Q: The target is an ester cyclase from Streptosporangiaceae: MLQASELRDRYLAGFNAHDLDTLLPTFSPRGVTITPEGQAEGREQLAYFLTELWTTFPDLHATVWESIDHTDTTVDEYQLVGTHRGPYPLPDGRIIPATGRPIRVRGCFLCSMEDGFIVSLRVYFDQLELLAQLGWFPFPSPGEGINAEEAGD

The starting design is a 90-residue minibinder: SEQDREDLAEVVEVLREAKEEDPEFAEELVEALVEAYLEEGATPAELLELAKRYYYRWLFLNGAKRAEQGNSLTAEYWRRREEKHGRRRR

Structure prediction before any mutation:
Amino acid sequence: MLQASELRDRYLAGFNAHDLDTLLPTFSPRGVTITPEGQAEGREQLAYFLTELWTTFPDLHATVWESIDHTDTTVDEYQLVGTHRGPYPLPDGRIIPATGRPIRVRGCFLCSMEDGFIVSLRVYFDQLELLAQLGWFPFPSPGEGINAEEAGD
Amino acid sequence: SEQDREDLAEVVEVLREAKEEDPEFAEELVEALVEAYLEEGATPAELLELAKRYYYRWLFLNGAKRAEQGNSLTAEYWRRREEKHGRRRR
């Protein structure tokens, strides 16, 4: 039986290699993925999410800084880096087109395991920080209402 | 071909699911598929891939309300979390 850490490490290796064939078998067919952006149910939805994510950031890579491992659960603090080279979809149907901007996002993810599979993956990061790095602001930019006088561009 | 028929049947199923979830989104999805067919000559396989990509994107971004309302896998996950949290240790 694989240890929880070995299953998480295999998932992460597939994630960093952008390799669904390595990644998807670690995940339960009934597993859920929950992120600040949304959620995916089962392997097919996860595969579509990851494929889209890697299209948006073709060089996406997660580096783990700290790990806490228990019998059936892993927690990892990570730094996610990439370059915005593809479309980033928003909930309202808008698309942020590729900007070429780098992203660097700290966060953590938790995997819970049952019967040799990841049954839930929960990802936590500051979504506003990510969007700001892409140049997207859900509110008027600072100074937008007064920028005619601000020659500081 | 038989694969084309299977792919188109699956496109119809995706559209039926989308309409049940959100008729406005389903209309947008139909428009995108029609455009891909007419403007780009999309094959049935390409239409199916596009339909799944857009629908699963929409589900990902909007699925939280679905989880609260039904017996989805995510609803089952939250129910299990609440059961574990509700257990008392003394």

Where do they meet?

A: The binder's third helix lies against target Glu44, Gln45, Tyr48 and Glu52 on a helix, and reaches the strand around Gln39. Its fourth helix covers target Val32, Ile34 and Glu41. All structures and binding effects described here are computed predictions, not laboratory measurements.

Q: What does L61F do in the binder?

A: Leu61, in the third helix, rests against target Pro91. The variant outperforms the start in silico and becomes the current lead. Phe61 reaches target Pro89 and Leu90 as well, so the larger ring probably covers this nonpolar patch more fully.

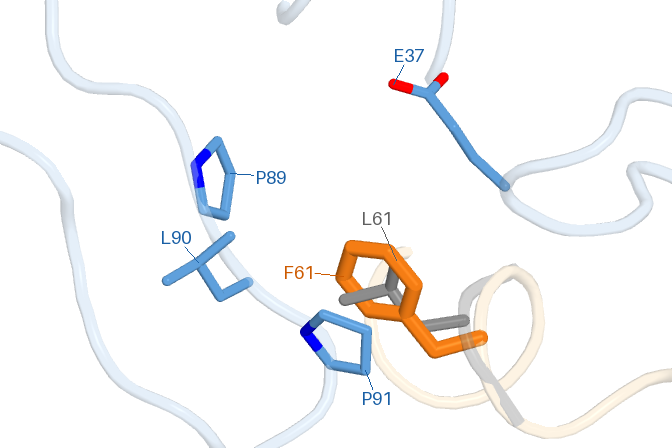
L61F beside target Glu37, Pro89, Leu90 and Pro91, with the old side chain gray, the new one orange and target residues blue. Here and below, any dashes link polar atoms that lie close in one sampled model; the text follows the consensus of the predictions, so the two can differ.

Q: And Y56L together with A67Q?

A: Tyr56 hydrogen-bonds to target Glu44 and lies against Glu44, Gln45 and Tyr48, while Ala67 only grazes target Gln39. The pair is predicted to be deleterious and is dropped. Leu56 keeps only Tyr48, Gln67 remains peripheral, and binder Lys52 loses its salt bridge to Glu44. Removing the tyrosine is the likelier cause, though the substitutions are not separated.

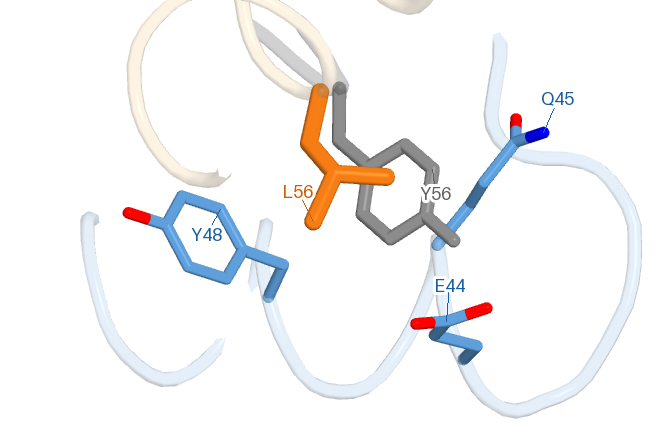
Y56L with target Glu44, Gln45 and Tyr48.

Q: What about E49D with G63N?

A: Glu49 touches and hydrogen-bonds to target Tyr48, and Gly63 hardly reaches target Gln39. This variant outperforms the current lead in silico, so both substitutions carry forward. Asp49 retains the hydrogen bond. Asn63 bonds to the target's Gln39 backbone and to Gln45, and nestles against Gln39 and Glu41. Its amide, both donor and acceptor, plausibly suits this polar spot, but neither change can be credited alone.

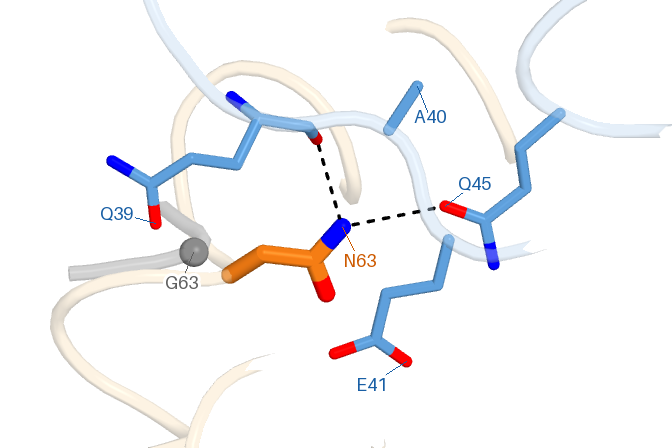
G63N with target Gln39, Ala40, Glu41 and Gln45.

Q: How does Y56R fare?

A: Tyr56 still spans target Glu44, Gln45 and Tyr48. Arginine underperforms in silico, and tyrosine stays. Arg56 forms a salt bridge with Glu44, but binder Lys52 loses its own, and position 56 no longer touches Gln45. The leucine variant shares both losses, suggesting that the aromatic ring organizes this patch.

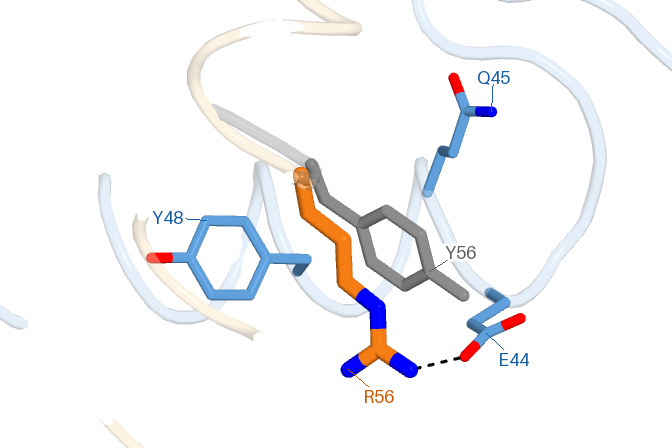
Y56R beside target Glu44, Gln45 and Tyr48.

Q: What happens with R53V?

A: Arg53 leans on target Tyr48. The substitution is predicted to be neutral and is not kept. Val53 touches both Tyr48 and target Glu52, so the positive charge seems dispensable.

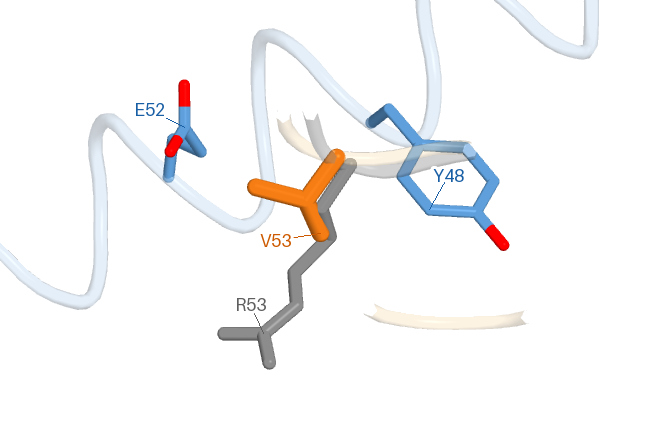
R53V with target Tyr48 and Glu52.

Q: And R53M?

A: This replaces the same arginine against target Tyr48. In silico it performs about as well as the current lead, which stays. Met53 touches the same target residues as valine, so modest contact from differently shaped side chains apparently suffices.

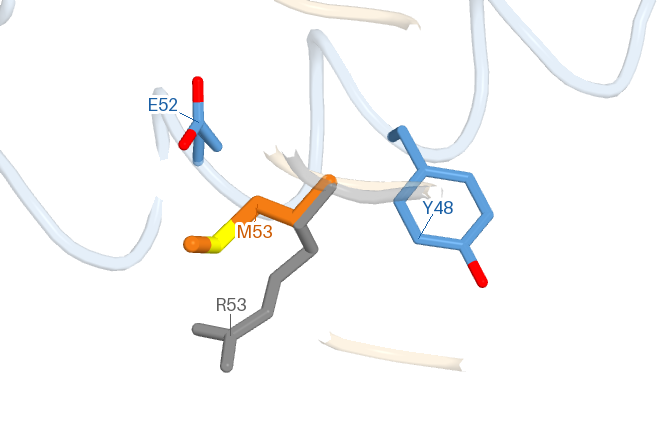
R53M with target Tyr48 and Glu52.

Q: What does S72G do?

A: Ser72, in the loop before the fourth helix, hydrogen-bonds to target Glu41. Glycine is predicted to be beneficial and joins the current lead. It scarcely contacts Glu41 itself, but neighboring binder Leu73 regains a backbone hydrogen bond to that residue. A more flexible loop may let the start of the helix settle against the carboxylate.

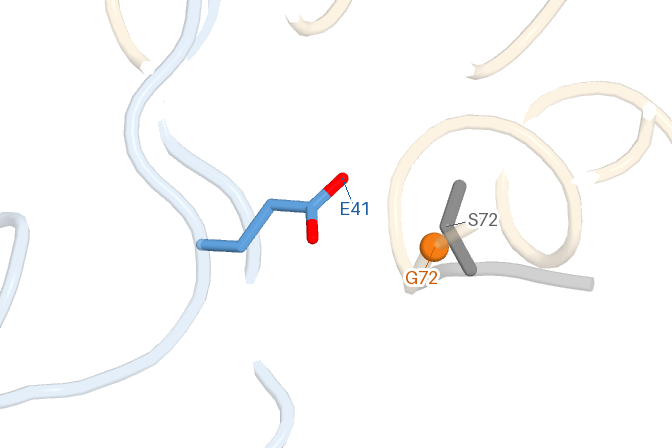
S72G beside target Glu41.

Q: How about L59R with N63Q?

A: Leu59 rests on target Gln45, while Asn63 bonds to Gln45 and the target's Gln39 backbone. The variant underperforms by a wide margin in silico and is set aside. Arg59 gains a salt bridge to target Glu41, but Gln63 lies against Gly38 and Gln39 without either hydrogen bond. Binder Ala64 also loses its backbone bond to Gln39. The disrupted network probably outweighs the new charge pair, though either substitution could be responsible.

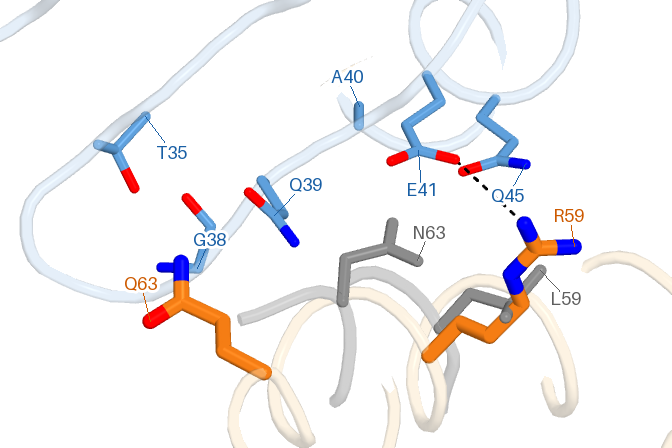
N63Q and L59R with target Gly38, Gln39, Glu41 and Gln45.

Q: And N63D alone?

A: Asn63 sits against target Glu41 while linking the Gln39 backbone to Gln45. Aspartate is predicted to be strongly deleterious, so asparagine remains. Asp63 has a hydrogen bond to Gln39, but the original links vanish, as does that of binder Ala64. Although similar in size, its side chain cannot donate hydrogen bonds and brings negative charge near Glu41, which likely explains the result.

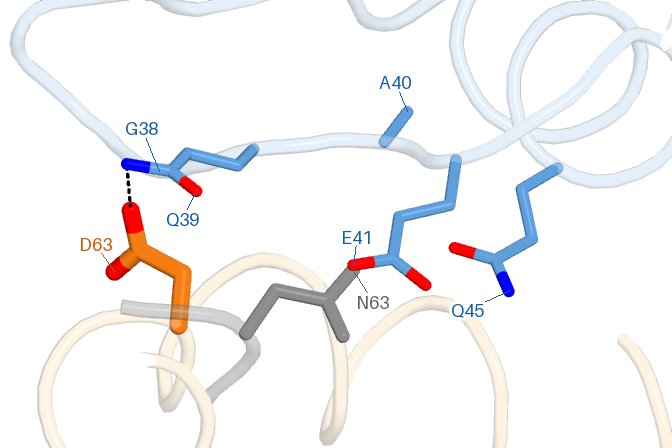
N63D among target Gly38, Gln39, Ala40, Glu41 and Gln45.

Q: What comes of L59F?

A: Leu59 contacts target Gln45, one helical turn from binder Asn63. In silico, phenylalanine greatly underperforms and is rejected. Phe59 touches target Glu41 and Gln45, while Asn63 loses its hydrogen bonds. The bulky ring seems to crowd the asparagine out of position.

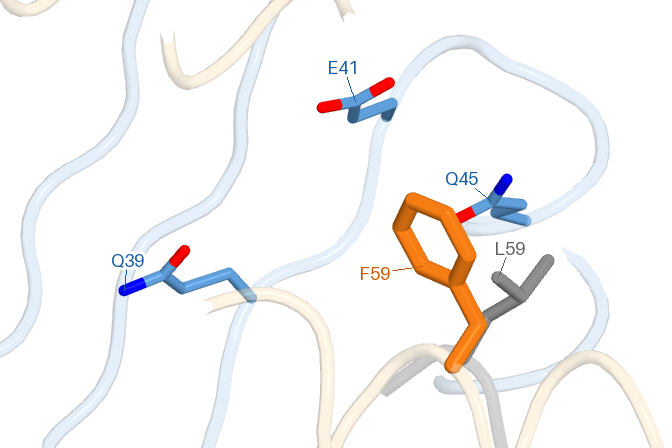
L59F with target Gln39, Glu41 and Gln45.

Q: What about Y77E in the fourth helix?

A: Tyr77 lies across target Val32, Ile34, Ser120 and Arg122, hydrogen-bonding to the arginine. The change is predicted to be deleterious and is not adopted. Glu77 keeps only Val32 and Ser120 and forms no salt bridge with Arg122. This partly nonpolar strand surface probably suits a broad ring better than a carboxylate.

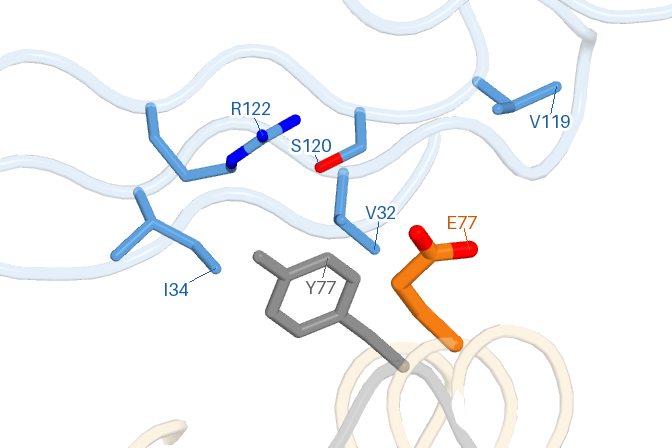
Y77E with target Val32, Ile34, Ser120 and Arg122.

Q: And L73P?

A: Leu73 touches target Arg30 and Glu41, with a backbone hydrogen bond to the latter. Proline underperforms in silico, leaving the current lead unchanged. Pro73 touches both residues but loses that bond, as expected without a backbone NH. This may explain the decline, together with the lost bond from binder Ala64 to target Gln39.

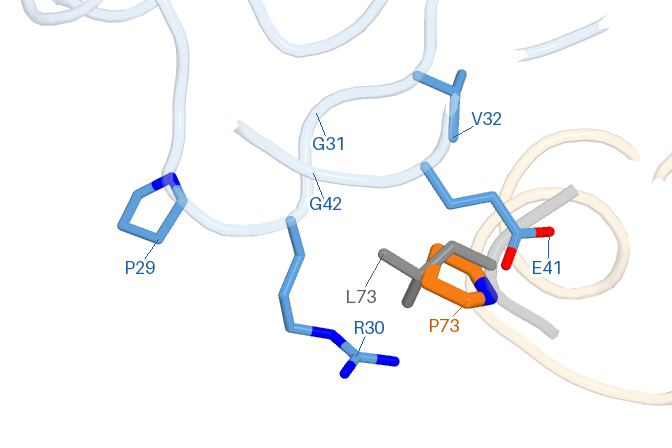
L73P near target Arg30, Val32 and Glu41.

Q: How does K52V with A64L compare?

A: Lys52 forms a salt bridge with target Glu44 and touches Tyr48, while Ala64 has its backbone bond to target Gln39. Together the substitutions are predicted to be deleterious, and neither is kept. Leu64 preserves the bond, whereas Val52 retains only Tyr48. The missing salt bridge is a plausible cause, but a cost from leucine cannot be excluded.

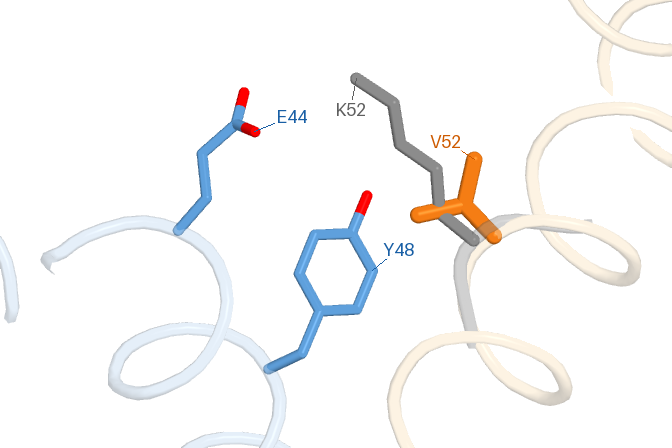
K52V with target Glu44 and Tyr48.

Q: What does R80K do?

A: Arg80 pairs with target Glu114. Lysine makes little difference in silico, and arginine stays. Lys80 has no lasting contact with the target, which suggests that this salt bridge contributes little.

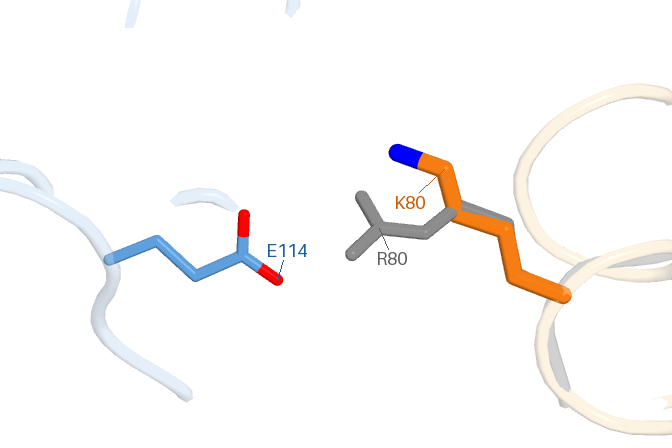
R80K with target Glu114.

Q: And T74V?

A: Thr74 hydrogen-bonds to target Glu41 through both backbone and side chain. The variant is predicted to be neutral and is not carried forward. Val74 keeps the backbone bond and fits against target Val32, Gln39 and Glu41. The added packing may offset the loss of the hydroxyl and of binder Ala64's bond to Gln39.

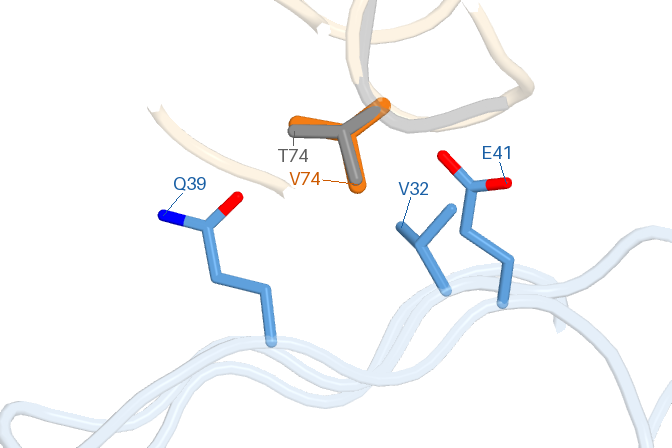
T74V with target Val32, Gln39 and Glu41.

Q: Which design comes out best overall?

A: The one carrying E49D, L61F, G63N and S72G, which far outperforms the start in silico and has a confidently predicted interface: SEQDREDLAEVVEVLREAKEEDPEFAEELVEALVEAYLEEGATPAELLDLAKRYYYRWLFFNNAKRAEQGNGLTAEYWRRREEKHGRRRR

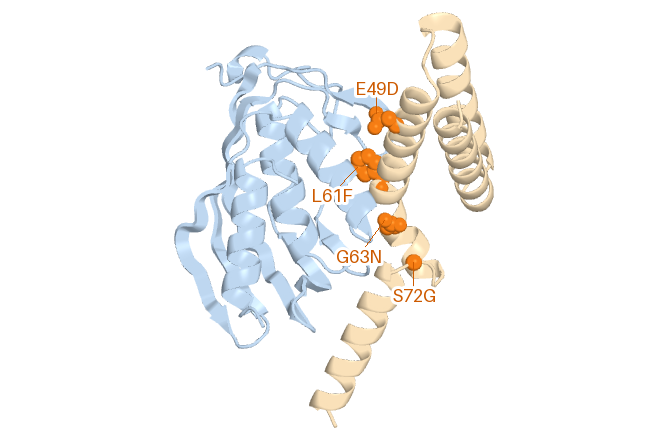
The final complex, with the target pale blue, the binder pale orange and side chains that differ from the start as orange spheres.

Q: What does this target want from a binder?

A: The predictions favor aromatic rings at three binder positions: Tyr56 against target Glu44, Gln45 and Tyr48, Phe61 over target Pro89 to Pro91, and Tyr77 across the strands. Binder Phe60 also makes broad contact, though no variant tests it. Among polar contacts, they favor Asn63 linking target Gln39 and Gln45, probably Lys52 paired with target Glu44, and Gly72 ahead of backbone bonds to target Glu41. Binder positions 53, 74 and 80 tolerate the substitutions tried. The predictions argue against trading the tyrosines for nonaromatic residues, proline at 73 and, most strongly, disturbing Asn63, whether by replacing it or by enlarging nearby Leu59.